Our target is the DUF4143 domain-containing protein from Sandaracinus amylolyticus: MRLWRGRVAVTAERVTTALRSRAFLAANEHELHEGIESALRYDGVEFEREVRLDARSRVDFLTDDGVAIEVKVDGAVGEVARQLERYARSPRVTSVVLVTTRARHLTLRSFATMADKPLAVVWLGGVA

We start from this 82-residue minibinder: QKKPFRWSEKGEKINVKFLKLMISFEKLLDSMYELVEELKDKKLQKIVEALDKEISKFEKKFDKFMDIVEKKEKEEEEEEEQ

In silico complex, binder last:
């Protein structure tokens, strides 16, 4: 049994762990978003949906500690990279998590950071 | 669904180079949008927006290039297994 020593900030690692620990059955992006929301709530992660970061950026999920989570089921990898860079530039964002069903996006794992903030890529292969 | 996706070594290197370029373009666009906001010029705003669209078209063409590369590499792999 492990002893907890107080509140621990939500990090990209905790988010990725929460998402990997649950199976998602989703026929479309909407159901995938609902599954992700459920996984975060189950793990006690506080977040907001569809958060506008600036005039050019709206992220799918933003946790109270600033983890930006973007969900992709398609899209050109370059366009995704540019989106993540824009999110990472926001002072409200402390780290970025990409959740994707498209293997083409896994090349982004070659980047440890975006705008000097941690980047993690979660692959949900076989979803829908 | 058990087979992990794997780029060829050359394909992976091309993708990484492309992504570094796209991230750099986004940094440039940010700077251009900031200058346009300071100058409050609608003509400059439209020029930056048009550039943004052209970058998006370039991204789509690159994606098509890699689609064909992936298809060719899968075909080559299948021939080697026979």
């Amino acid at each position: 049994m492990r002893l907890w020593r107080g509140r621990v900030a939500v990090t990209a690692e905790r988010v990725t762990t929460a998402l990997r620990s649950r199976a998602f059955l989703a026929a479309n992006e909407h159901e995938l978003h609902e599954g992700i929301e459920s996984a975060l709530r189950y793990d006690g992660v506080e977040f907001e949906r569809e958060v506008r970061l600036d005039a050019r950026s709206r992220v799918d999920f933003l946790t109270d500690d600033g983890v930006a989570i973007e969900v992709k089921v398609d899209g050109a990898v370059g366009e995704v990279a540019r989106q993540l860079e824009r999110y990472a530039r926001s002072p409200r964002v402390t780290s970025v998590v990409l959740v994707t069903t498209r293997a083409r996006h896994l090349t982004l794992r070659s980047f440890a950071t975006m705008a000097d903030k941690p980047l993690a890529v979660v692959w949900l292969g076989g979803v829908a | 669904q058990k087979k992990p996706f794997r780029w060829s070594e050359k394909g992976e290197k091309i993708n990484v180079k492309f992504l570094k370029l796209m991230i750099s373009f986004e940094k440039l666009l940010d700077s251009m949008y900031e200058l346009v906001e300071e100058l409050k010029d609608k003509k400059l705003q439209k020029i930056v927006e048009a550039l943004d669209k052209e970058i998006s078209k370039f991204e789509k063409k690159f994606d098509k290039f890699m689609d064909i590369v992936e298809k060719k590499e899968k075909e080559e792999e299948e021939e080697e297994e026979q």

The target site has a hydrophobic patch, formed by Val77, Leu108, Phe111 and Met114, and many arginines: Arg56, Arg82, Arg86, Arg89, Arg102 and Arg104. The binder meets it with two helices and a loop. Every structure and outcome here is a computational prediction, assessed at the interface, and nothing is measured. We compare each mutant with the parent sequence, meaning the best design so far.

## Positions 12 and 26

The predicted outcome of arginine in place of Glu12 and alanine in place of Glu26 is essentially no change in binding. Position 12 loses only marginal contact. Ala26 gives up salt bridges to the target's Arg56, Arg82 and Arg86, but still rests against Arg82 and Glu85, and its new backbone hydrogen bond to Arg89 may compensate.

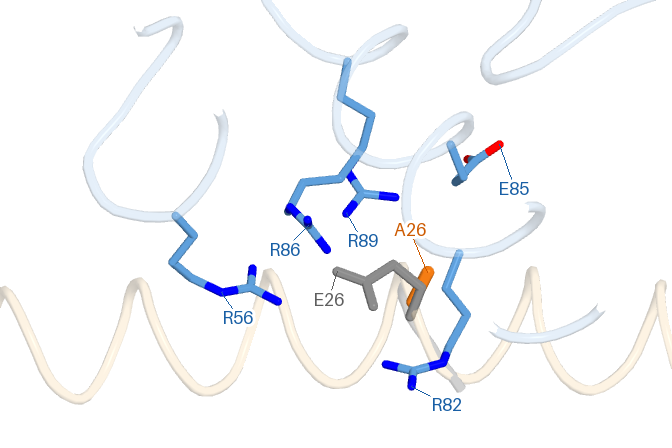
Alanine in place of Glu26, old side chain gray and new orange, with target residues including Arg56, Arg82 and Arg86 in blue. Each close-up shows one of several predicted models, with close polar atoms joined by dashes; some don't hold up in repeat predictions, and the text doesn't count them.

## Position 12

Given threonine in place of Glu12, predicted binding stays about level. The glutamate only grazes the target's Thr107 and Ser110, and threonine makes no lasting contact, so little seems at stake.

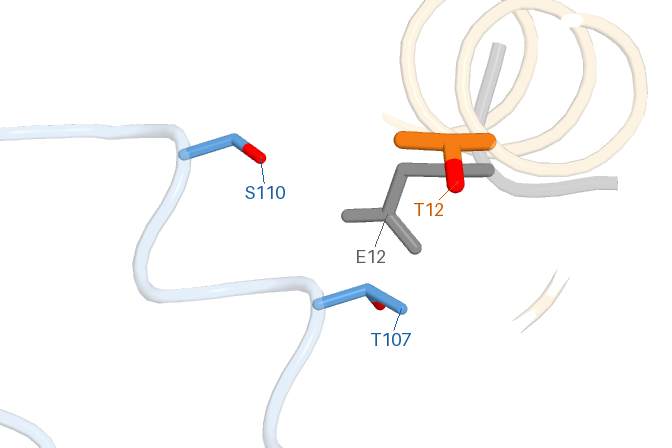
Threonine in place of Glu12, beside target Thr107 and Ser110.

## Positions 19 and 52

For arginine in place of Leu19 and glutamate in place of Asp52, we compute far weaker binding. Leu19 nestles among the target's Val77, Thr107, Leu108 and Phe111, while Asp52 pairs with target Arg56 and Arg82. The mutant cannot be placed reliably. A charge in the hydrophobic patch is a plausible cause, but we cannot separate the two mutations.

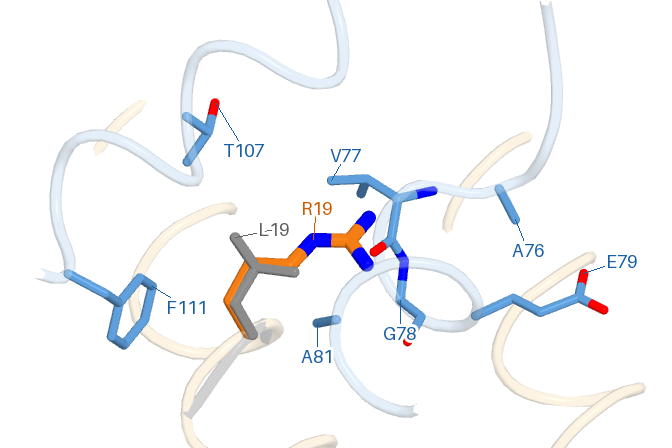
Arginine in place of Leu19, overlaid on the parent's pose near target Val77, Thr107 and Phe111.

## Position 12 again

Glutamine in place of Glu12 probably makes no real difference to modelled binding. The neutral amide finds no steady partner, again suggesting that this charge matters little.

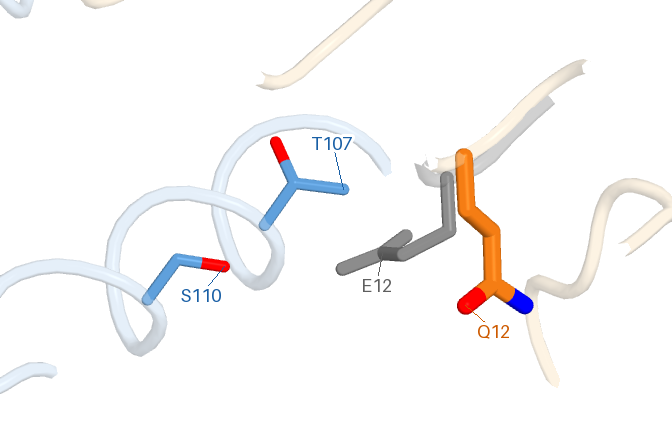
Glutamine in place of Glu12, beside target Thr107 and Ser110.

## Positions 59 and 63

The predicted outcome of phenylalanine in place of Glu59 and glutamate in place of Asp63 is a large loss of binding. Position 59 lets go of the target's Gly78, Glu79 and Arg82. Glu63 hydrogen-bonds to the backbone of target Gly78 but loses the salt bridges to Arg102 and Arg104. Either mutation could be responsible, but notice that keeping a charge need not keep its partners.

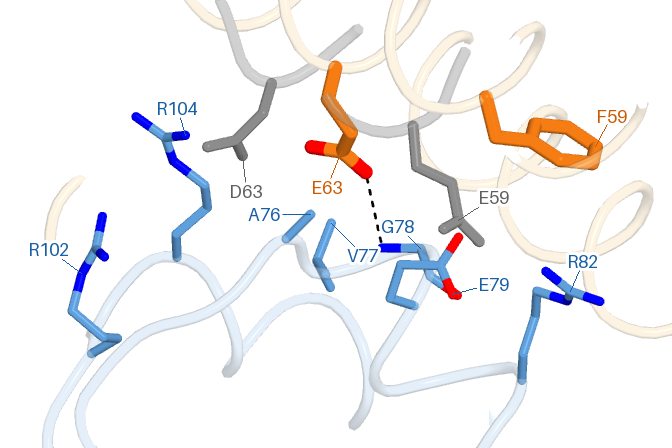
Phenylalanine in place of Glu59 and glutamate in place of Asp63, with target Gly78, Arg82, Arg102 and Arg104.

## Positions 33 and 63

Given glutamine in place of Tyr33 and serine in place of Asp63, expected binding stays roughly level. Gln33 only skims target Arg56, and Ser63 cannot form salt bridges to target Arg102 and Arg104. Other bridges go too, perhaps offset by new contacts from the binder's Glu12 and Glu26 to the target's Thr107 and Arg89, respectively.

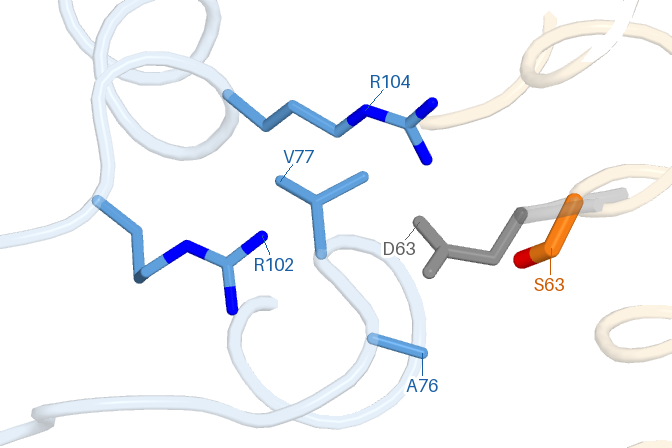
Serine in place of Asp63, with target Ala76, Arg102 and Arg104.

## Positions 12 and 67

For arginine in place of Glu12 and alanine in place of Asp67, we compute weaker binding. Arg12 stays peripheral, while Ala67 forfeits salt bridges to the target's Arg102 and Arg104. Since position 12 has been tolerant, the missing aspartate is the likelier cause.

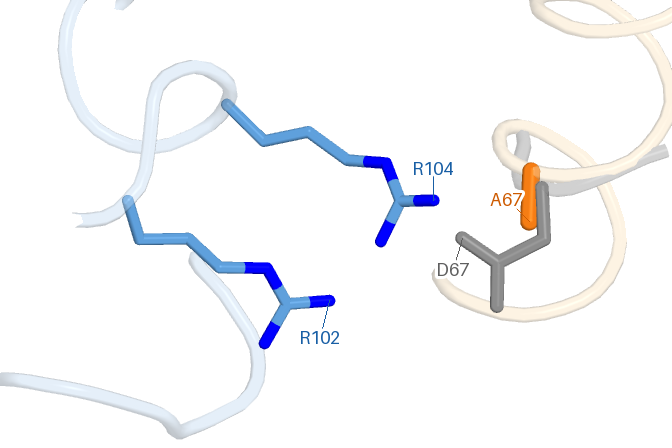
Alanine in place of Asp67, with target Arg102 and Arg104.

## Positions 16 and 26

Isoleucine in place of Val16, with glutamine in place of Glu26, probably leaves modelled binding much the same. Ile16 reaches target Ser110. Gln26 loses its salt bridges but hydrogen-bonds to target Arg82 and still lies against Arg82, Glu85 and Arg86, which may suffice.

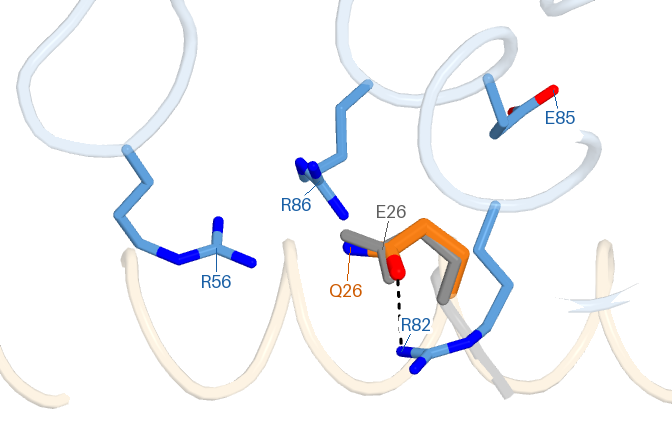
Glutamine in place of Glu26, with target Arg56, Arg82, Glu85 and Arg86.

## Positions 18 and 30

The predicted outcome of glutamine in place of Phe18 and asparagine in place of Asp30 is improved binding. Gln18 eases away from target Gly78, and Asn30 stays against target Arg89 while losing the salt bridges to it and Arg56.

The benefit may therefore be indirect. The binder's Glu34 now pairs with that Arg89, and its Asn15 and Ser56 gain hydrogen bonds to target Thr107 and Glu79, respectively. Binder Glu59 loses its bridge to target Arg82 but escapes the like charge of Glu79. Both mutations enter the parent sequence.

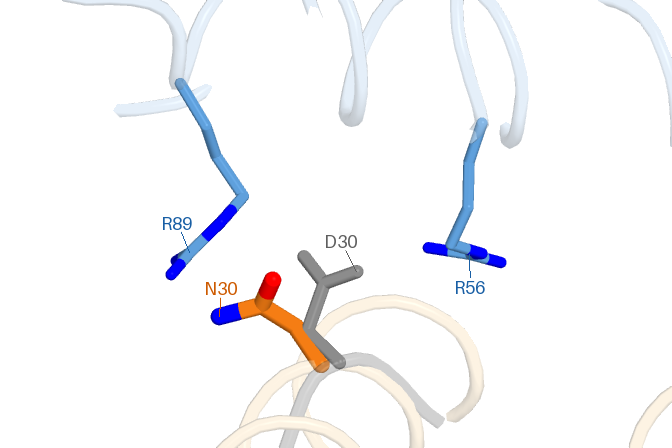
Asparagine in place of Asp30, with target Arg56 and Arg89.

## Positions 15 and 59

Given histidine in place of Asn15 and glutamine in place of Glu59, predicted binding drops. His15 keeps the hydrogen bond to target Thr107 and adds contact with Val77. Gln59, however, loses touch with target Ala76 and Glu79 and no longer hydrogen-bonds to Gly78, while binder Asp63 loses its bridge to target Arg104. These losses may outweigh the gain.

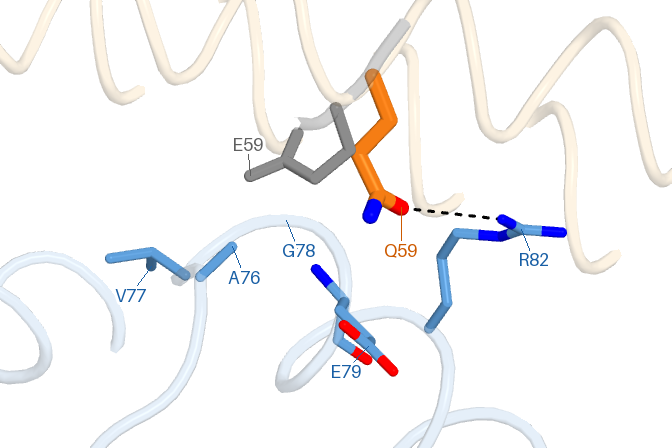
Glutamine in place of Glu59, with target Ala76, Gly78 and Glu79.

## Positions 27 and 34

For phenylalanine in place of Lys27 and arginine in place of Glu34, we compute much weaker binding. In the parent sequence, Lys27 lies against target Glu85 and Glu34 pairs with target Arg89. We have no trustworthy arrangement for the mutant, so repulsion between the arginines is only a guess.

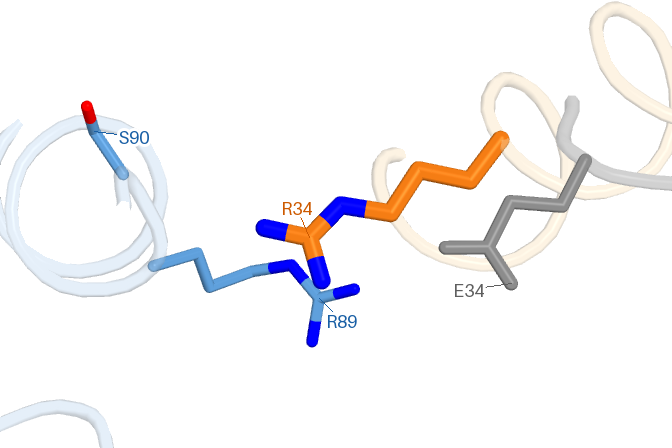
Arginine in place of Glu34, overlaid on the parent's pose near target Arg89 and Ser90.

## Position 66

Phenylalanine in place of Met66 is predicted to impair binding. Methionine has no stable target contact, whereas the ring reaches the target's Val77 and Arg104. But target Glu79 loses its hydrogen bond from binder Ser56 and again sits near the charge of binder Glu59. The added bulk may disturb the fit.

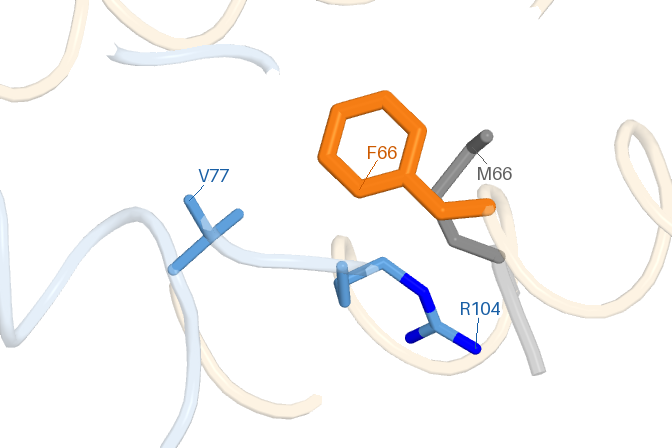
Phenylalanine in place of Met66, with target Val77 and Arg104.

## Positions 1 and 27

The predicted outcome of lysine in place of Gln1 and tyrosine in place of Lys27 is a loss of binding. Position 1 stays off the interface. Tyr27 leaves target Glu85 and brushes Arg89, whose bridge to binder Glu34 disappears, so the tyrosine is the likelier cause.

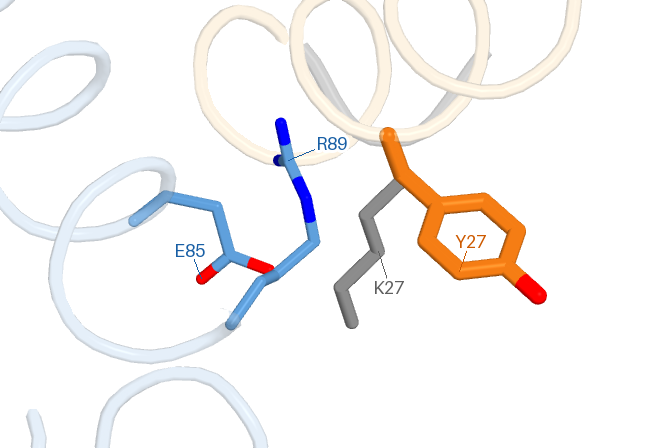
Tyrosine in place of Lys27, with target Glu85 and Arg89.

## Positions 12 and 19

Given tryptophan in place of Glu12 and isoleucine in place of Leu19, modelled binding stays about level. Trp12 remains at the fringe. Ile19 keeps leucine's contacts with the target's Val77, Thr107, Leu108 and Phe111, suggesting that the patch accepts a similar hydrophobic side chain.

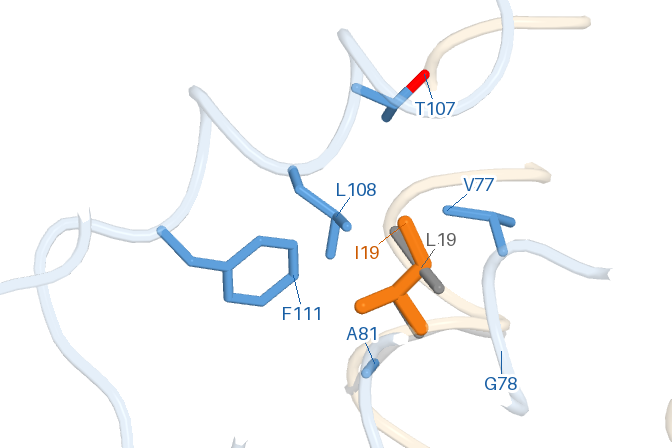
Isoleucine in place of Leu19, with target Val77, Thr107, Leu108 and Phe111.

## Positions 33 and 63 again

For glutamine in place of both Tyr33 and Asp63, we compute essentially unaltered binding. Position 33 loses contact with target Arg56. Gln63 stays against target Ala76 and trades a salt bridge with Arg104 for a hydrogen bond to the backbone of Val77, possibly a fair exchange.

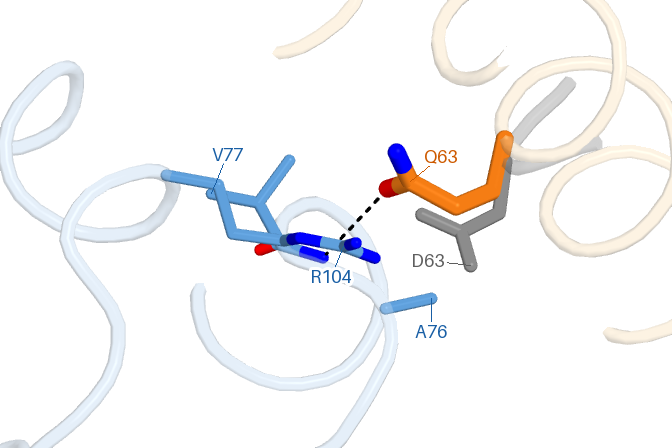
Glutamine in place of Asp63, with target Ala76, Val77 and Arg104.

## Positions 15 and 59 again

Methionine in place of Asn15, with asparagine in place of Glu59, probably improves modelled binding. Met15 gives up a hydrogen bond to target Thr107 but lays its flexible, nonpolar chain across Val77, Arg104 and Thr107. Asn59 stays against target Gly78 and, unlike the longer glutamine, hydrogen-bonds to Glu79. Either could supply the gain, and both join the parent sequence.

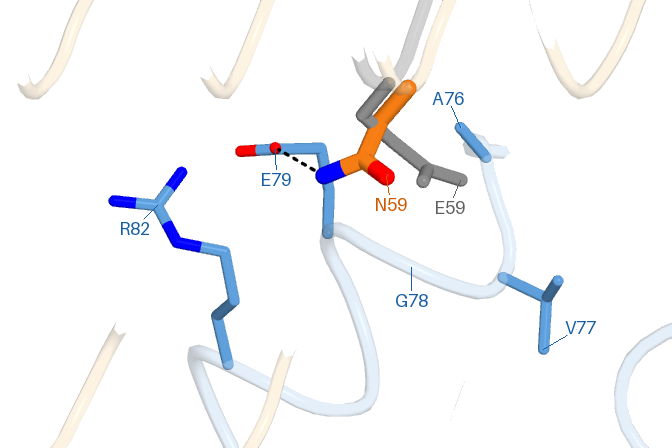
Asparagine in place of Glu59, with target Gly78, Glu79 and Arg82.

## Position 7

The predicted outcome of phenylalanine in place of Trp7 is improved binding. Both rings lean on target Arg104, so that contact does not explain it. The smaller ring may let the binder settle differently, since its Glu12 gains a hydrogen bond to target Thr107 and its Glu34 regains a bridge to target Arg89, lost in the previous step. We keep this mutation.

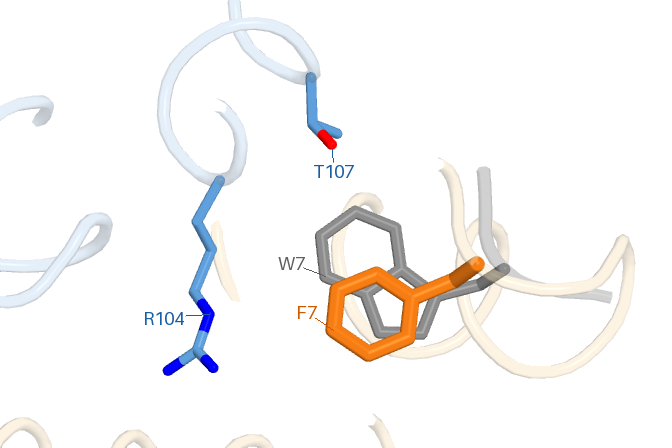
Phenylalanine in place of Trp7, with target Arg104 and Thr107.

## What this target wants

Our best design carries Phe7, Met15, Gln18, Asn30 and Asn59, and is predicted to bind far better than the start, with a confidently modelled interface: QKKPFRFSEKGEKIMVKQLKLMISFEKLLNSMYELVEELKDKKLQKIVEALDKEISKFNKKFDKFMDIVEKKEKEEEEEEEQ

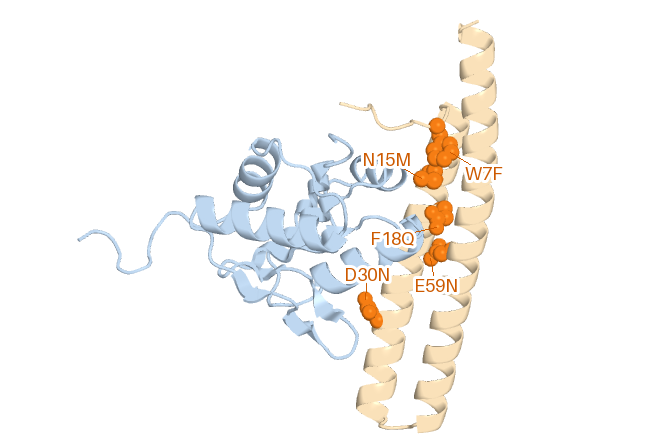
The final complex, with the target pale blue, the binder pale orange and side chains that differ from the start as orange spheres.

Over the target's hydrophobic patch, the predictions favor nonpolar binder residues: methionine at 15 and leucine or isoleucine at 19, alongside the untested Ile23. Near target Arg102 and Arg104, they favor aspartate at 67 and phenylalanine over tryptophan at 7. Binder Lys27 and Glu34 appear to suit target Glu85 and Arg89. Asparagine at 59, facing target Glu79, and the amides at 18 and 30 are favored too, though each arrives with a second mutation.

Not every salt bridge seems necessary, since binder positions 26 and 63 accept neutral residues in the combinations tried, and position 12 is broadly tolerant. The predictions discourage phenylalanine at 66 and, on the evidence of paired mutations, arginine at 19 or 34, aromatic rings at 27, and phenylalanine or glutamine at 59.